The surface this nanobody covers is mostly helical, with exposed glutamates lying beside hydrophobic side chains. It belongs to a bacterial HPt domain-containing protein. None of these binders has been made or assayed; their structures and binding outcomes are all predictions.

Target sequence: MSVETSTVESVLNLAEAMSNLDGDTELLQEIMEIFLETAEGQLAAIQSGIEAGDVKQVAVDAHGMKGGASNFCARNFVNCALKLELKAKEGNLDGAQELLDNMQEAFRELQEVATFINWDEVEKNWNN

Starting nanobody: EVQLVESGGGVVQPGGSLRLSCAASGFTISSYLMYWYRQAAGIERELIAAILSTGLTYYVDSVKGRFTISRDNSENTMYLQMNSLRAEDTGLYYCARFDKFPRKPGENPEEFASWGQGTLVTVSS

Numbering is sequential along each chain, not by an antibody scheme. At the start, the binder's CDR1 and CDR2 cover the target from Glu109 to Phe116, while CDR3 touches target Thr115 and reaches across to Gln29 and Glu33. Each step mutates the best design so far.

The L52I and P109V variant is set against the start, and its predicted binding is weaker. Binder Leu52 rests against target Glu109, Glu112 and Phe116, while binder Pro109, in CDR3, makes no lasting contact. The variant cannot be placed reliably, so the cause is unclear.

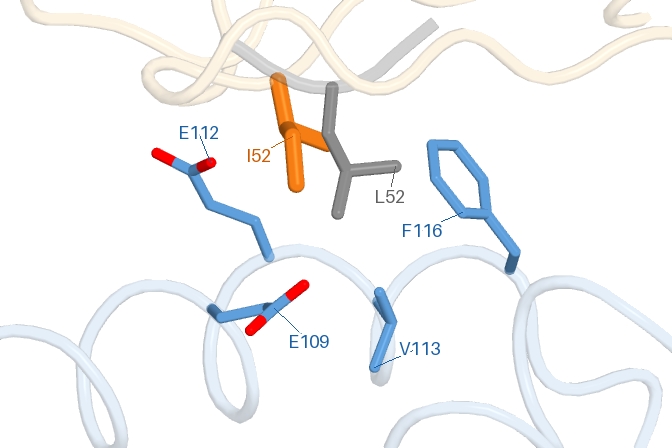
L52I is shown with the old side chain gray, the new one orange, and target Glu109, Glu112, Val113 and Phe116 blue. In every panel, a dashed line is a polar contact in that particular model; the description keeps to bonds found in a majority of the models.

With L52T and F98L, predicted binding improves greatly. In CDR2, Thr52 keeps only the contact with target Glu112, and in CDR3, Leu98 grazes target Thr115, where phenylalanine packed. Binder Pro105 gains packing against target Met32 and a backbone hydrogen bond to Trp119. Smaller side chains may let the binder settle better, though neither mutation can be credited alone. Both are carried forward.

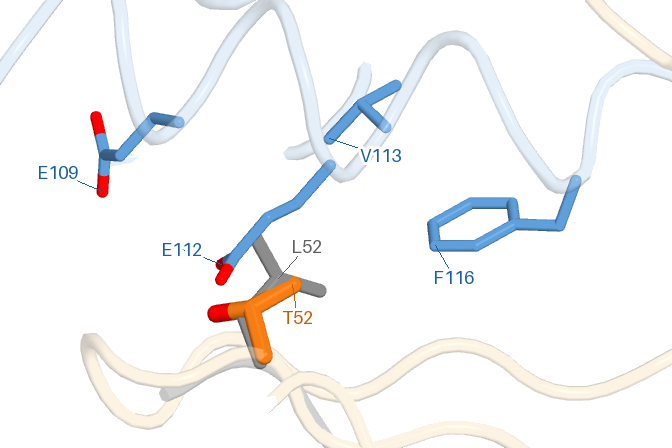
L52T is shown beside target Glu109, Glu112, Val113 and Phe116.

The computed verdict on S53Y with P102Y is much worse. Binder Ser53 hydrogen-bonds to target Glu112 through both backbone and side chain, and Pro102 brushes target Thr115. No dependable pose emerges, but tyrosine may be too large to stand in for the serine.

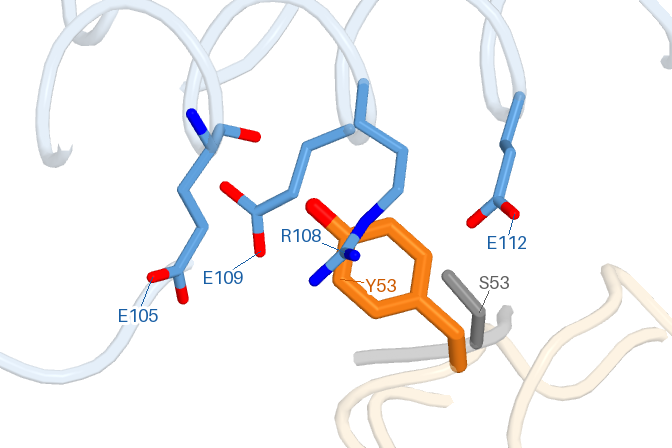
S53Y is laid onto the earlier pose, near target Glu105, Arg108, Glu109 and Glu112.

Pairing S53Y with L98T severely compromises predicted affinity. Binder Leu98 has only a glancing contact with target Thr115 to lose, and again the variant has no reliable placement. The shared tyrosine is the natural suspect, although it is not tested alone.

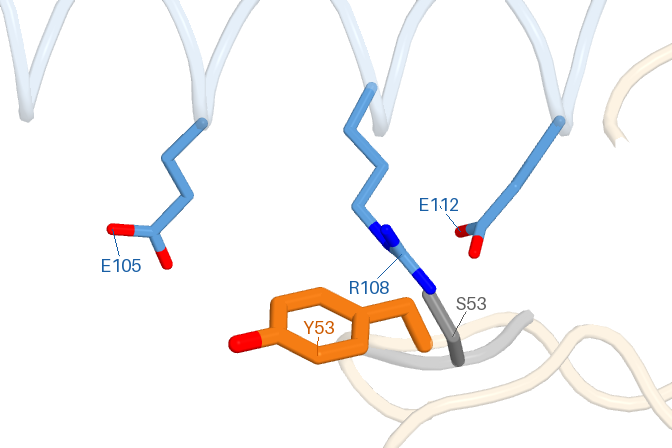
S53Y is shown with target Glu105, Arg108 and Glu112.

Set against the best design so far, the S53T and T54S variant is predicted to bind better. Thr53 preserves the hydrogen bonds to target Glu112 and adds packing against it, plausibly through the extra methyl group. Ser54 gives up threonine's packing against target Glu109 but keeps the hydrogen bond. Both mutations are retained.

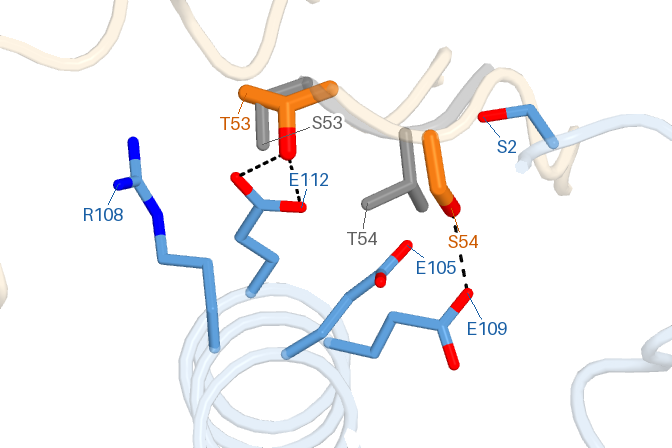
S53T and T54S are shown near target Arg108, Glu109 and Glu112.

With T52F and Y58L, modelled binding worsens sharply. Phe52 reaches beyond target Glu112 to Val113 and Phe116, while Leu58 keeps target Phe116 but loses Val8. The hydrogen bond from binder Tyr35 to target Thr115 disappears, as does the salt bridge from binder Arg103 to target Glu37. The added packing seems to come at the expense of polar contacts elsewhere.

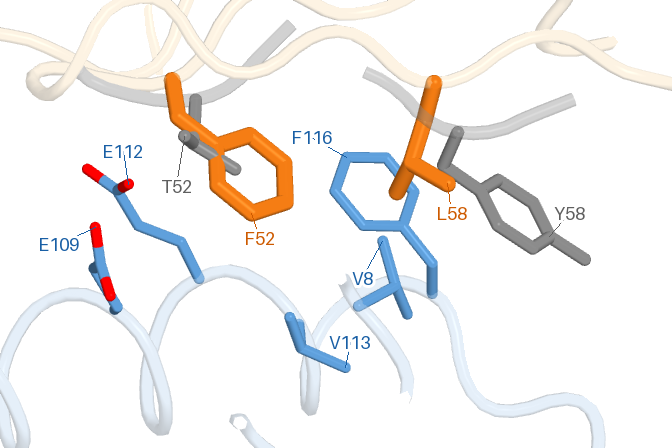
T52F and Y58L are shown with target Val8, Glu112, Val113 and Phe116.

In brief, the prediction for L98N with F101Y is far worse. Asn98 skims target Thr115 as leucine does, and Tyr101 keeps target Gln111, Glu112 and Thr115 but loses Arg108. Binder Tyr35, Arg103 and Pro105 all lose their polar links, suggesting that the more polar side chains unsettle CDR3 and its surroundings.

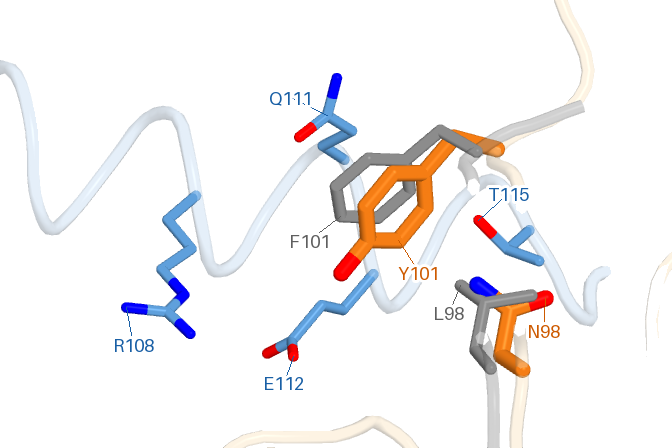
L98N and F101Y are shown with target Arg108, Gln111, Glu112 and Thr115.

The Y35S and S54L mutations greatly reduce expected affinity. Ser35 appears too short to reach target Thr115, and Leu54 trades the hydrogen bond to target Glu109 for packing against Glu105 and Glu109, offering their carboxylates no donor. The binder shifts, and its Arg103 salt bridge is lost.

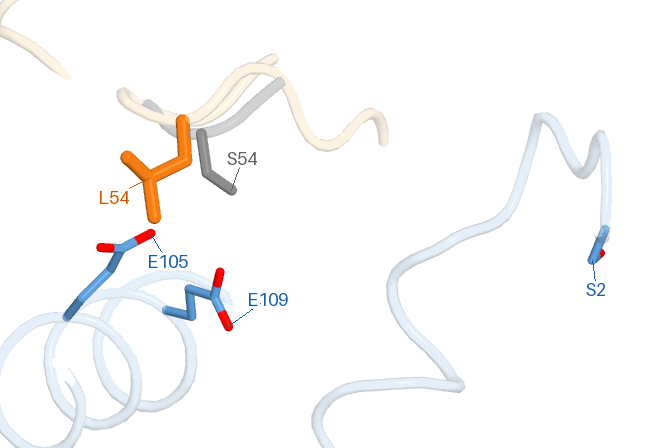
S54L is shown near target Ser2, Glu105 and Glu109.

Compared with the best design so far, the T57L and A113D variant has far weaker predicted binding. Binder position 57 loses a faint contact with target Val8, and binder position 113 has no steady contact before or after. Binder Pro105 stops packing against target Trp119, but these changes hardly explain so large a drop.

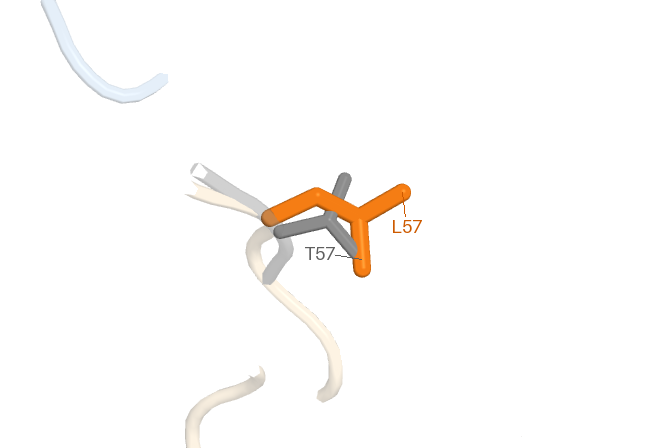
T57L is shown with no target residue close enough to draw.

With R103Y and G106N, computed binding worsens. Tyr103 only grazes target Glu37, where arginine forms a salt bridge. Asn106 hydrogen-bonds to target Gln29, replacing glycine's backbone-to-backbone bond with target Ala114, and binder Pro105 loses hold of target Trp119. New packing by binder Pro102 and Pro109 against target Thr115 apparently does not compensate.

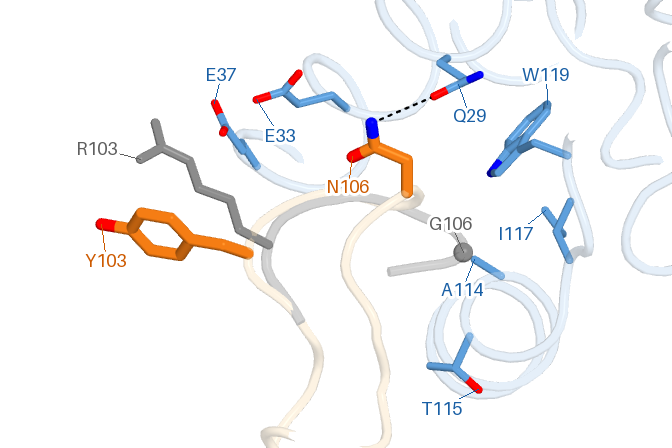
R103Y and G106N are shown with target Gln29, Glu37, Ala114 and Trp119.

In a word, the prediction for S54Y with K104N is worse. Tyr54 lies against target Glu109 without serine's hydrogen bond. Asn104 still contacts target Glu33 but removes a positive charge beside that acid. Either loss could be responsible.

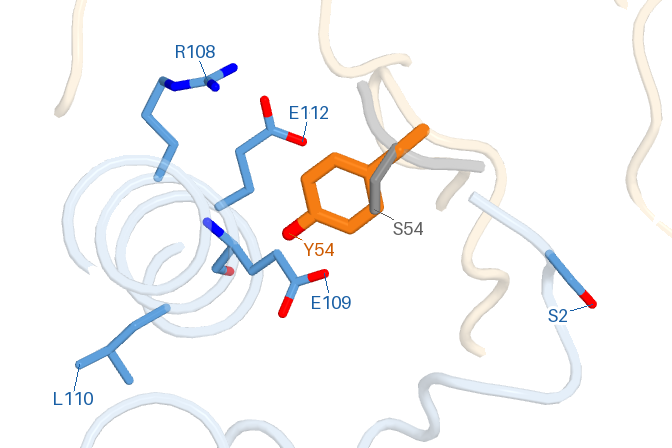
S54Y is shown near target Arg108, Glu109 and Glu112.

The T53H and F101E mutations cut predicted affinity steeply. His53 keeps the bonds to target Glu112 and adds contacts with Glu105 and Arg108. Glu101, however, retains only target Gln111 from the phenylalanine's broad footprint. Replacing that ring with a negative charge near target Glu112 may outweigh anything histidine adds.

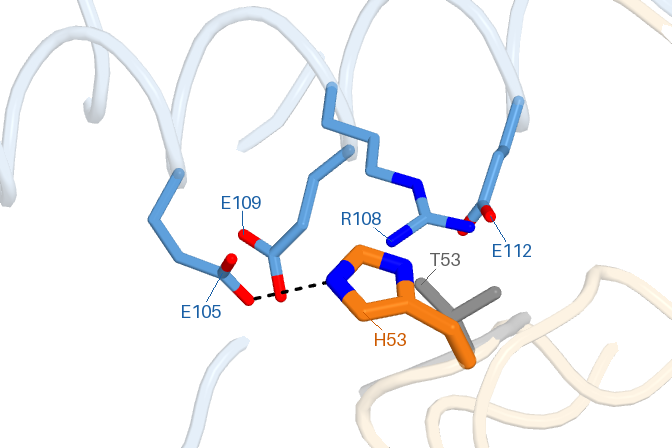
T53H is shown with target Glu105, Arg108, Glu109 and Glu112.

Against the best design so far, the L33H and E107Y variant is far inferior in modelled binding. Binder Leu33, in CDR1, nestles against target Glu112 and Thr115, while binder Glu107 scarcely reaches the latter. Polar histidine may fit the leucine's place poorly, but there is no trustworthy pose to confirm this.

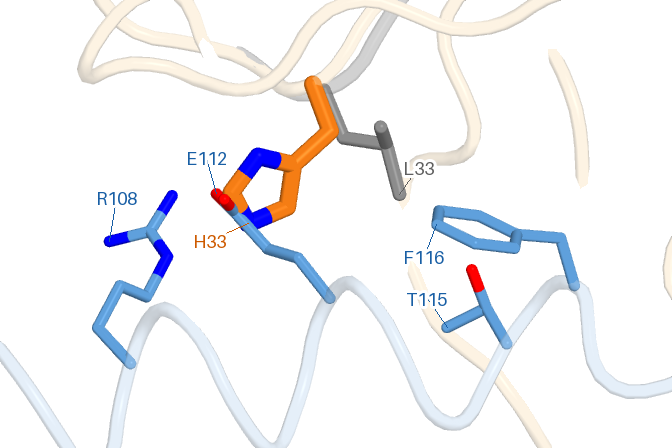
L33H is laid onto the earlier pose, beside target Glu112, Thr115 and Phe116.

With Y58L and P105W, predicted binding falls a long way. Trp105 keeps proline's packing partners and adds target Ala114, but the backbone bond to target Trp119 gives way to a bond with the backbone of target Gln29. Leu58 exchanges target Val8 for Val3 and Thr7. The binder shifts, perhaps to accommodate the bulky indole, and its Tyr35 hydrogen bond breaks.

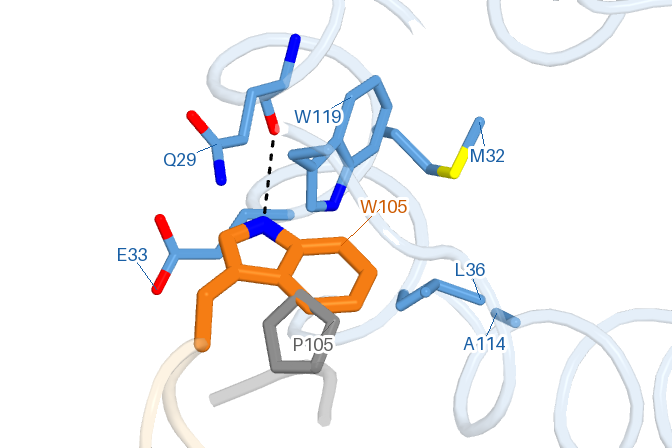
P105W is shown near target Gln29, Met32, Leu36 and Trp119, with the old binder laid onto the new pose.

The computed verdict on S54Y with G106H is much worse. Tyr54 spreads over target Glu105, Arg108 and Glu109 but lacks serine's hydrogen bond. His106, like asparagine earlier, bonds to target Gln29 instead of Ala114, and binder Arg103 and Pro105 lose their polar links. Glycine may permit a loop shape that larger residues disturb.

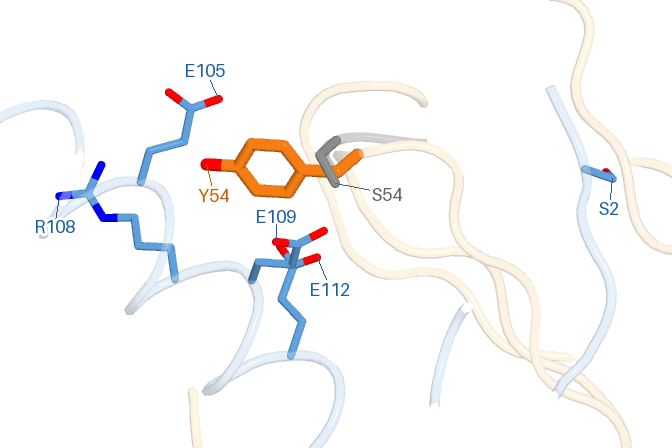
S54Y is shown beside target Glu105, Arg108 and Glu109.

The T52K and S54R mutations heavily compromise expected affinity. They replace small binder residues touching target Glu112 and Glu109 with long, positive ones, and no credible pose results. The charges are complementary, so the difficulty may be size.

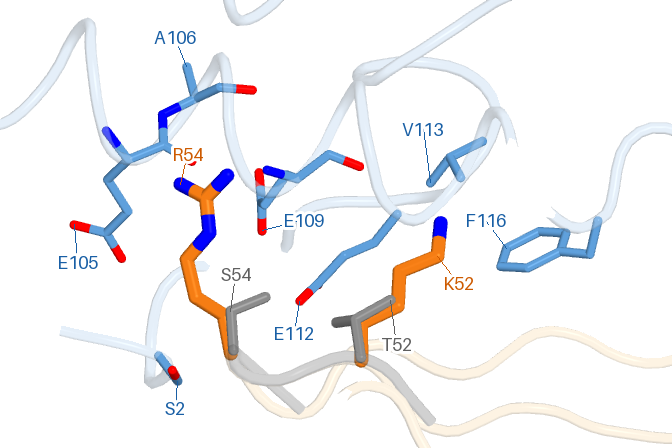
T52K and S54R are laid onto the earlier pose, near target Glu105, Glu109, Glu112 and Phe116.

The best design overall carries L52T, S53T, T54S and F98L, and is predicted to bind far better than the start, with a confidently modelled interface.

Its sequence: EVQLVESGGGVVQPGGSLRLSCAASGFTISSYLMYWYRQAAGIERELIAAITTSGLTYYVDSVKGRFTISRDNSENTMYLQMNSLRAEDTGLYYCARLDKFPRKPGENPEEFASWGQGTLVTVSS

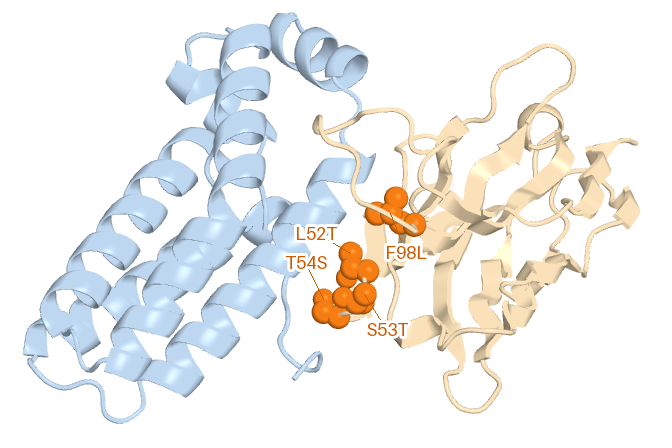
The whole complex is shown with the target pale blue, the binder pale orange, and side chains that differ from the start as orange spheres.

The predictions favor small hydroxyl-bearing residues at binder positions 52 to 54, with Thr52 and Thr53 against target Glu112 and Ser54 bonded to target Glu109. Around them, they favor hydrophobic cover: binder Leu33 and Phe101 over target Glu112 and Thr115, and binder Leu47, Ala50 and Tyr58 around target Phe116. Binder Tyr35 supplies the reach to hydrogen-bond with target Thr115, and the preferred design has leucine at position 98. Further along CDR3, the favored arrangement pairs Arg103 with target Glu37, Pro105 with target Met32 and Trp119, and Gly106 with the backbone of target Ala114.

Because the mutations come in pairs, preferences at single positions remain inferences. Still, the predictions weigh against bulky or long charged residues at binder positions 52 to 54, more polar replacements for its Leu33 or Phe101, and larger residues at its positions 105 and 106. Variants that gain packing while giving up the existing hydrogen bonds or salt bridge repeatedly have weaker predicted binding.